# Substitutions in a nanobody against an Auriculariales DRBM domain-containing protein

The target is a DRBM domain-containing protein from Auriculariales.

Target sequence: MSALDHWVMTLNNYFQTPGRRSTNELQWTETLAGATWTATVEVERVGSFRGTGASRKAAREMAAQAAYTWLTTDRRPA

Starting nanobody, numbered sequentially along the chain: QVQLVETGGGLVQPGGSLRLSCTASGFDFSNYYRTWYRQAPGKQRELVAVIFPDGLNTNYTDSVRGRFTISRDNTKNMVYLQMNSLKPEDTAVYYCNVENRSSWGQGTQVTVSS

In silico complex, binder last:
């Protein structure tokens, strides 16, 4: 098991949690420009989130972190 | 002690622009996502925008998308909100924050009125 963050798994689990729609609402694209990977995750009805990194995995983890953070940020804090 | 200070609010006509600034002291927030919230009279505080540490990943509530732009300058520990095409419904006190921090600054009043 890698010591890396597991944001892609965390994001996937968010959409599989009971009480949410069980459909997969995520669509991924990845591109490489020079030495930099860019990953984009499109979250249906929410938006697109981007990550970059030296590897595809690193880029995907950053994009997933951004998506999860947006989905779980308190919209109306006290 | 961490302090967040919002500035740049004021009175503007509909269609006008304002640029809000958020000064942070007491801690370096370069590796944290930053937020703007707003609270209109008699309403709950609501999320307006978020910007991630890379300065490129951003998102907005639907009512401001395309009109407001969040940005950051990590060398100055600053966050900004450029507000264009302002509408009366944007009238509120605006607050910046850091991730899930539960304390708030005084905010800066934005009033959009003819």
């Amino acid at each position: 098991m890698s010591a890396l963050d597991h944001w892609v798994m965390t994001l996937n689990n968010y959409f599989q949690t009971p009480g949410r729609r069980s459909t997969n609402e995520l669509q991924w694209t990845e591109t490489l420009a020079g030495a930099t990977w860019t990953a984009t995750v499109e979250v249906e009805r929410v938006g697109s989130f981007r990550g970059t990194g030296a590897s595809r995995k690193a880029a995907r983890e950053m994009a997933a972190q951004a998506a999860y953070t947006w989905l779980t940020t308190d919209r109306r804090p006290a | 002690q961490v302090q967040l200070v919002e500035t740049g609010g004021g009175l503007v006509q509909p269609g006008g622009s304002l640029r809000l600034s958020c000064t942070a002291s007491g801690f370096d927030f370069s590796n944290y996502y930053r937020t703007w919230y707003r609270q209109a009279p008699g309403k709950q505080r609501e999320l307006v925008a978020v910007i991630f540490p890379d300065g490129l990943n951003t998102n907005y509530t639907d009512s401001v998308r395309g009109r407001f732009t969040i940005s950051r300058d990590n060398t100055k520990n600053m966050v900004y909100l450029q507000m264009n095409s302002l509408k009366p419904e944007d009238t509120a006190v605006y607050y910046c924050n850091v991730e899930n921090r539960s304390s708030w600054g005084q905010g800066t009043q934005v009033t959009v009125s003819s």

All structures and binding effects described here come from computation, not from measurement.

## F52Y + D54E

If F52Y + D54E is made in the binder's CDR2 loop, binding to the target is likely to be poorer. Tyrosine adds a hydroxyl to the Phe52 ring, and glutamate carries the negative charge of Asp54 one carbon farther out. Neither this variant nor the starting nanobody can be placed reliably on the target, so contacts cannot explain the decline. The starting sequence remains the working design.

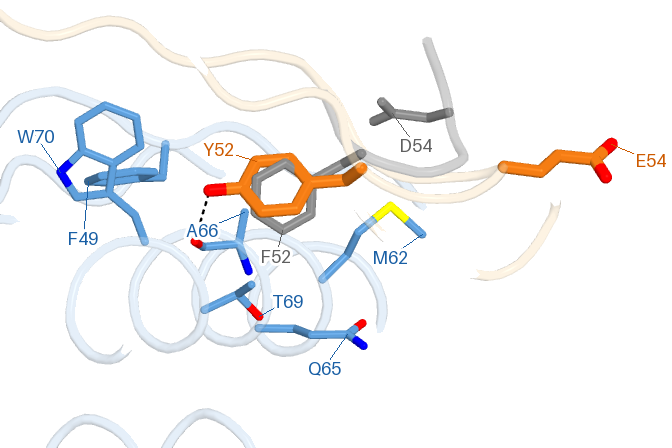
F52Y + D54E, with old side chains in gray, new ones in orange and target residues, including Phe49, Met62 and Trp70, in blue. Only one of the repeated predictions is pictured each time, with dashes for its possible hydrogen bonds; the text goes by what most predictions agree on, which may be fewer bonds.

## D54E

For D54E alone, predicted binding shows no clear shift in either direction. The pose is still uncertain, and the substitution is not kept. Since the longer acid makes little difference by itself, the previous loss probably comes from Tyr52, alone or in combination with it.

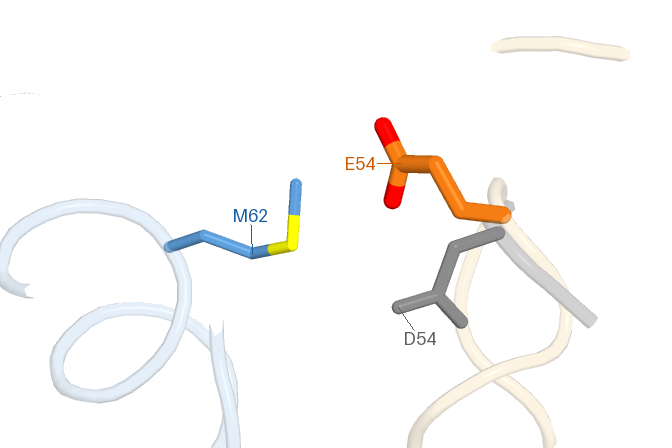
D54E beside target Met62.

## N57S

The predicted effect of N57S is reduced target engagement relative to the working design. Serine keeps this CDR2 position polar but trades an amide for a shorter hydroxyl side chain. With no dependable pose, the loss cannot be traced to a particular contact. Asn57 stays.

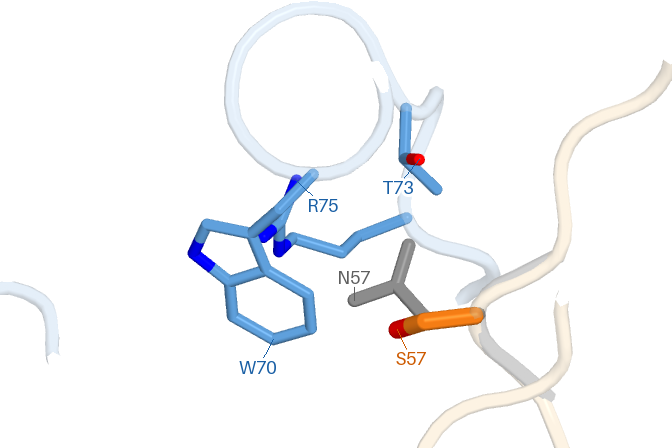
N57S with target Trp70, Thr73 and Arg75, the old binder laid onto the new pose.

## D28N

Carrying D28N, the modelled complex appears about as stable as that of the working design. The substitution removes a negative charge from CDR1 while nearly preserving the side chain's shape. The binder's placement remains unresolved, and Asp28 is retained.

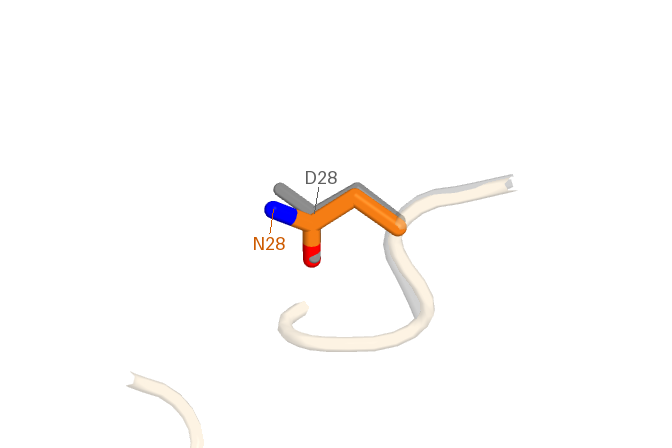
D28N, with the old binder laid onto the new pose and no target residue near enough to draw.

## N57G

Under N57G, the predicted affinity moves downward. Glycine removes the side chain and gives the backbone more freedom, which could make CDR2 costlier to order on binding. That is an inference from general chemistry, since neither pose is trustworthy. The variant is set aside.

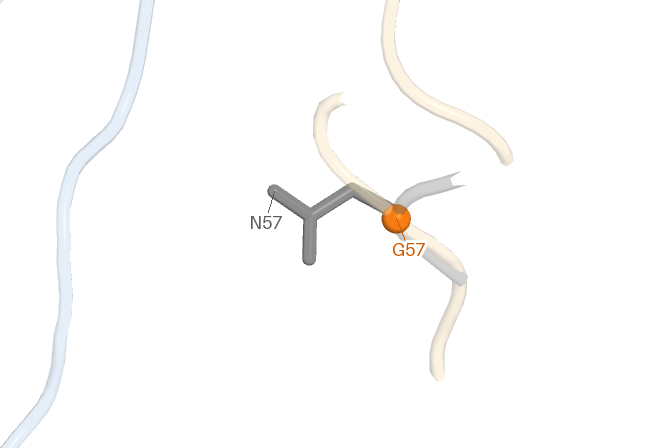
N57G, with the old binder superimposed on the new pose and no target residue within drawing range.

## N57D

With N57D, binding is likely to be poorer, and the working design is unchanged. Aspartate is close to asparagine in shape, but it is charged and lacks the amide's hydrogen-bond donor. Serine, glycine and aspartate all fall short here, suggesting that the amide itself is useful, although there are no reliable contacts to confirm it.

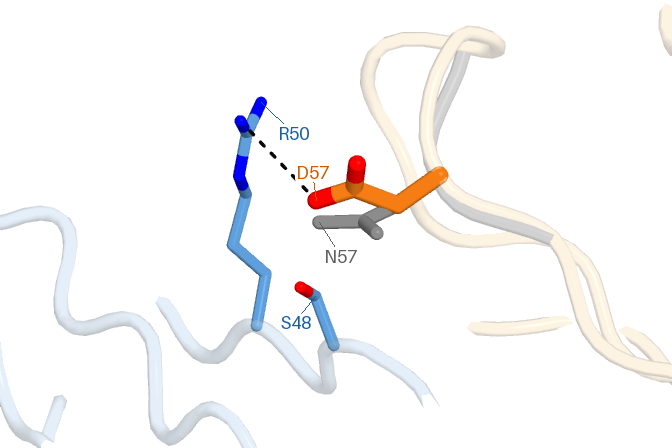
N57D with target Ser48 and Arg50, the old binder laid onto the new pose.

## F52L

For F52L, the direction of predicted binding is downward. Leucine keeps this CDR2 position hydrophobic but replaces a flat ring with a smaller, branched group. Hydrophobicity alone may therefore be insufficient, though the uncertain pose leaves the cause open. Phe52 stays.

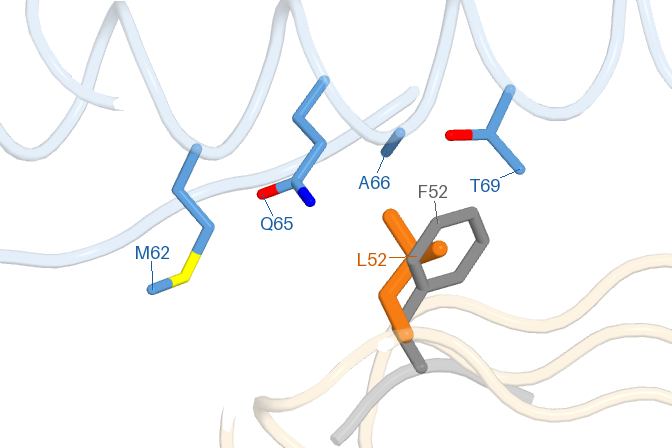
F52L with target Met62, Gln65, Ala66 and Thr69.

## F52W

F52W is predicted to reduce target engagement and is not kept. Tryptophan offers a larger aromatic surface, yet the binder still finds no well-defined placement. Both a smaller and a larger hydrophobic residue do worse than phenylalanine, so size gives no simple rule at this position.

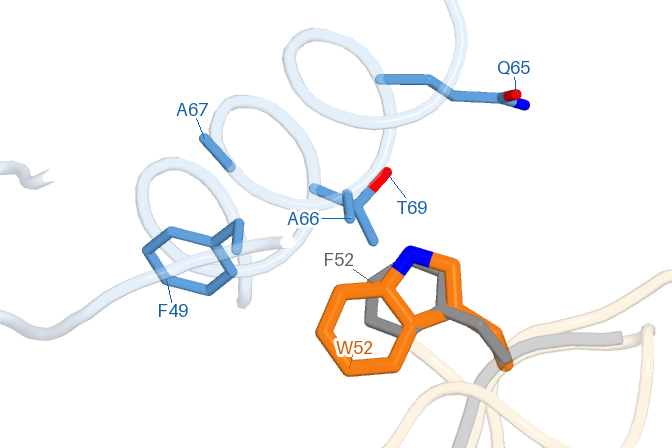
F52W among target residues including Phe49, Gln65, Ala66 and Thr69.

## D54M + N57Y

Carrying D54M + N57Y, the modelled complex appears less stable than that of the working design. Two small polar CDR2 residues become larger and more hydrophobic, and the pose remains unsettled. The loss fits the earlier sensitivity of Asn57, but the two effects cannot be separated. Neither substitution is carried forward.

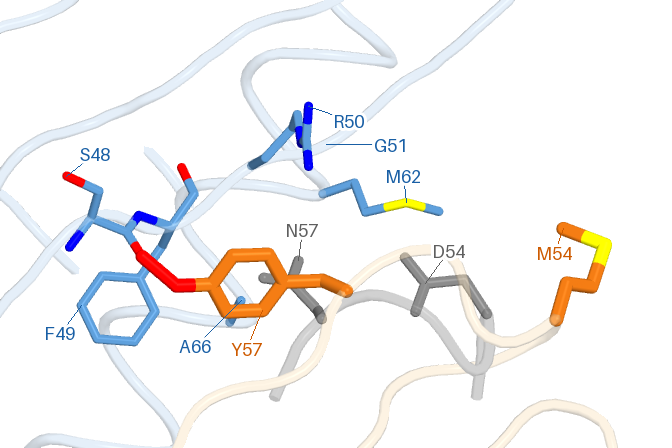
D54M + N57Y with target residues including Phe49, Arg50, Met62 and Ala66.

## Y33K + N57D

Under Y33K + N57D, the computed affinity falls. A flexible, positively charged lysine replaces an aromatic ring in CDR1, while CDR2 gains an acid. N57D is already unfavorable alone and there is no reliable pose, so the part played by Lys33 is unclear. The starting sequence is still the working design.

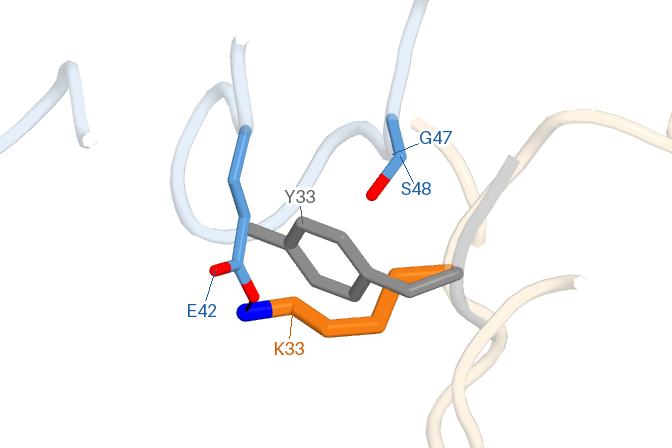
Y33K with target Glu42, Gly47 and Ser48, the old binder laid onto the new pose.

## V50M

If V50M is made, binding to the target is likely to be far better. With valine at this CDR2 position the binder has no reliable placement. With methionine it takes a defined pose, in which Met50 rests against target Thr69, Trp70 and Thr73, at the end of a helix and the start of the following loop.

Valine is short and branches beside the backbone, whereas methionine is longer, unbranched and flexible. It plausibly reaches a surface that valine cannot, fitting against the tryptophan ring and the nonpolar parts of the threonines. This variant becomes the working design.

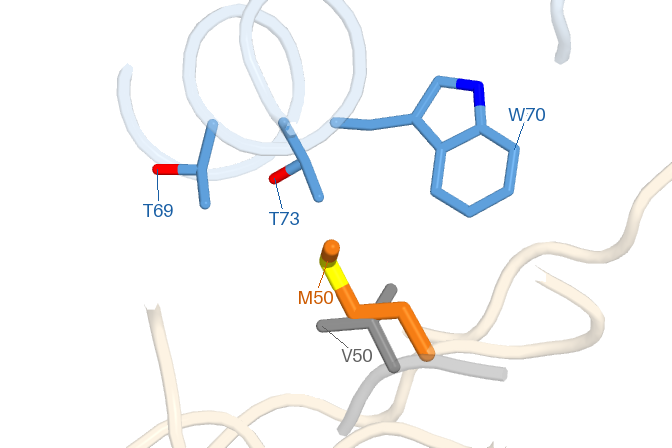
V50M with target Thr69, Trp70 and Thr73.

## Y33S + N59R

For Y33S + N59R, predicted binding turns sharply downward. In the working design, binder Tyr33 lies against target Thr69. Binder Asn59, in CDR2, hydrogen-bonds to the backbone of target Val46 and contacts target Phe49 and Trp70.

The variant loses its defined pose altogether. Serine removes the ring at one site, and arginine puts a long, charged chain where a compact amide fitted at the other. Either could be responsible, and neither is kept.

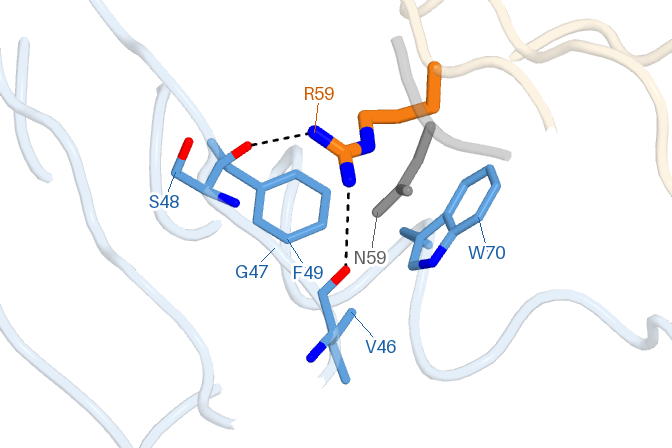
N59R with target Val46, Gly47, Ser48, Phe49 and Trp70.

## Y33F

The predicted effect of Y33F is greatly reduced target engagement. Phenylalanine retains the ring of Tyr33, the residue that meets target Thr69, and lacks only its hydroxyl. Even so, the binder can no longer be placed with confidence.

The hydroxyl therefore seems important, but the contacts do not explain why, since Tyr33 shows no hydrogen bond to the target. A chemically conservative substitution can still carry a large predicted cost. Tyr33 stays.

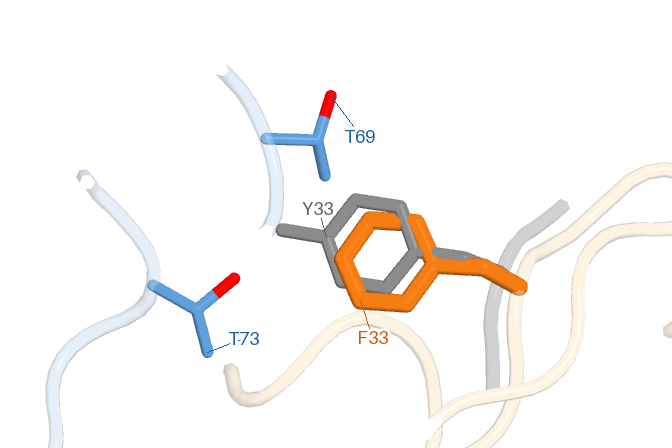
Y33F with target Thr69 and Thr73.

## L56F

Carrying L56F, the modelled complex appears more stable than that of the working design. Binder Leu56, in CDR2, only grazes target Arg50. Phe56 packs against both Arg50, on a strand, and target Met62, on the helix. Its binder neighbor Asn57 also gains a contact with target Ala66.

An aromatic ring is a good partner for both the long arginine side chain and methionine's thioether, so the gain may come from spanning strand and helix. L56F joins V50M in the working design.

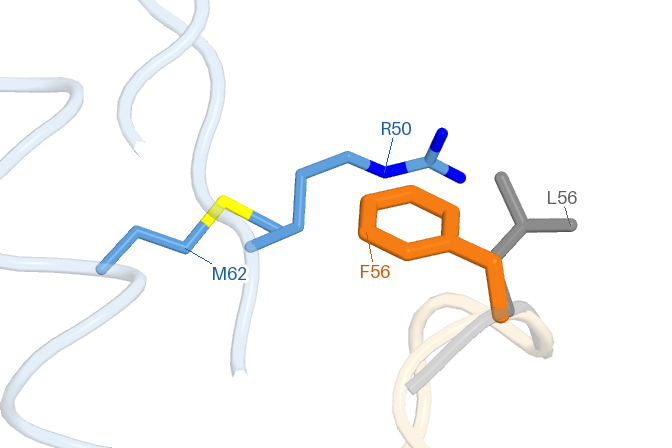
L56F with target Arg50 and Met62.

## N59F

Under N59F, the predicted affinity drops steeply. Phe59 still touches target Phe49 and Trp70, but its side chain cannot make the hydrogen bond that Asn59 forms with the backbone of target Val46. Binder Arg65 loses its own hydrogen bond to that backbone. Binder Phe56 also parts from target Met62, and binder Asn57 from target Ala66.

Aromatic neighbors do not necessarily call for another ring. Here the compact amide probably anchors the loop, while the bulkier ring may displace it. Asn59 is retained.

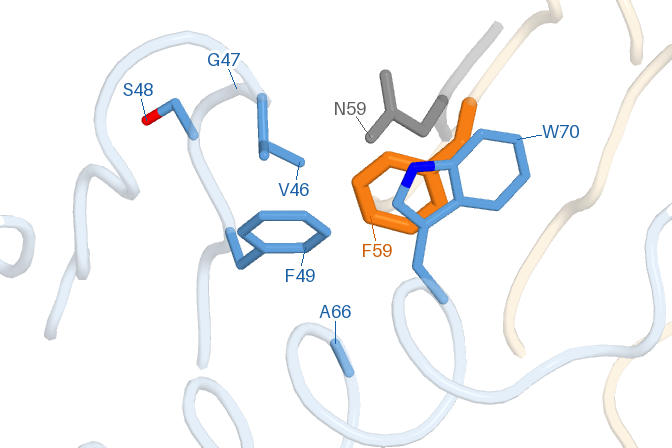
N59F with target residues including Val46, Phe49, Ala66 and Trp70.

## F52M + D54E

If F52M + D54E is made, binding is likely to be better. Binder Phe52 contacts Ala66 and Thr69 on the target helix, and Met52 keeps both while adding target Gln65. Binder Met50 also picks up contact with Thr69, as it had when first introduced. There are losses too: binder Asp54 touches target Met62 whereas Glu54 has no steady partner, and binder Arg65 gives up its hydrogen bond to the target Val46 backbone.

Flexible, unbranched methionine may follow the helix surface better than a ring or a branched leucine. However, the earlier substitutions at position 52 and the neutral D54E variant all belong to the starting background, so the gain here can only be credited to the pair. Both enter the working design.

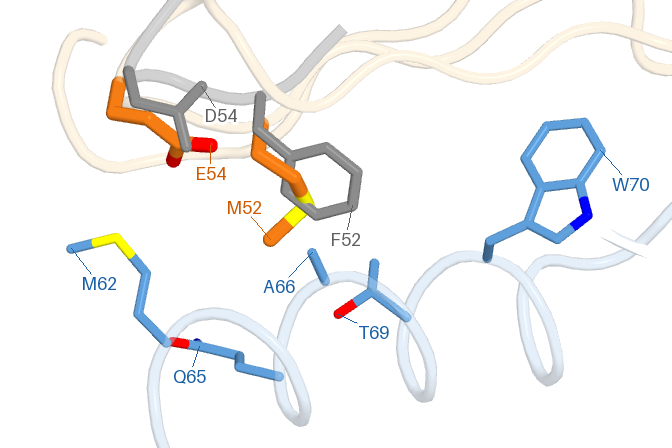
F52M + D54E with target Met62, Gln65, Ala66, Thr69 and Trp70.

## M50I

For M50I, the direction of predicted binding is downward. In the working design, Met50 lies against target Thr69 and Trp70. Ile50 keeps Trp70 but exchanges Thr69 for Thr73. Elsewhere, binder Asn57 loses its packing against target Arg50, and binder Asn59 loses its hydrogen bond to the target Val46 backbone.

Isoleucine, like valine, branches beside the backbone. Both do worse than methionine, which suggests that reach and flexibility here help seat the rest of CDR2. Met50 stays.

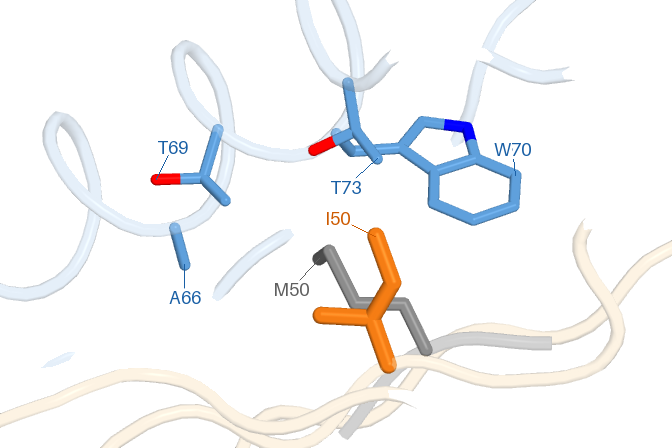
M50I with target Ala66, Thr69, Trp70 and Thr73.

## The final design: V50M + F52M + D54E + L56F

The best design overall has this sequence: QVQLVETGGGLVQPGGSLRLSCTASGFDFSNYYRTWYRQAPGKQRELVAMIMPEGFNTNYTDSVRGRFTISRDNTKNMVYLQMNSLKPEDTAVYYCNVENRSSWGQGTQVTVSS

It is predicted to bind far better than the starting nanobody, and its interface is modelled with confidence. All of its substitutions lie in CDR2, but unchanged residues take part too. Binder Asn57 hydrogen-bonds to the backbone of target Arg50 and packs against that residue and Ala66.

The binder's framework meets the target's C-terminal loop. Tyr37 hydrogen-bonds to the backbone of target Asp74 and, along with binder Trp104, contacts target Pro77. Binder Gln44 lies against target Arg76. Binder Leu47 touches target Trp70, Thr73 and Arg75, and shares a backbone-to-backbone hydrogen bond with Arg75.

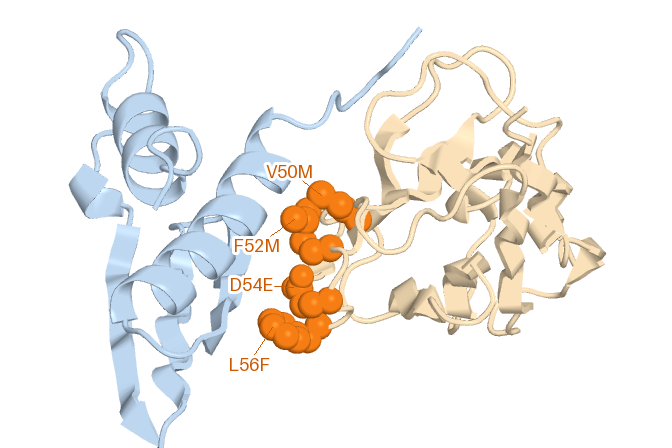
The whole final complex, with the target in pale blue, the binder in pale orange and side chains that differ from the start as orange spheres.

## What this target wants from a binder

The predictions favor flexible, unbranched hydrophobic side chains against the target helix from Gln65 to Trp70. Methionine at binder position 50 has the strongest support, while methionine at 52 is favored in combination with Glu54. At binder position 56, they favor a phenylalanine ring that bridges target Arg50 and Met62.

They also favor keeping binder Tyr33, hydroxyl included, and the small amides Asn57 and Asn59, whose residues hydrogen-bond to the backbone of the target's strands. The framework contacts with the target's tail belong to the modelled interface, though no variant tests them.

The changes to avoid are branched valine or isoleucine at binder position 50, phenylalanine at 33 or 59 and, on the weaker evidence of uncertain poses, replacing Asn57 or putting leucine, tryptophan or probably tyrosine at 52. Overall, the predictions reward added hydrophobic contact where it fits the surface and leaves the asparagine anchors in place.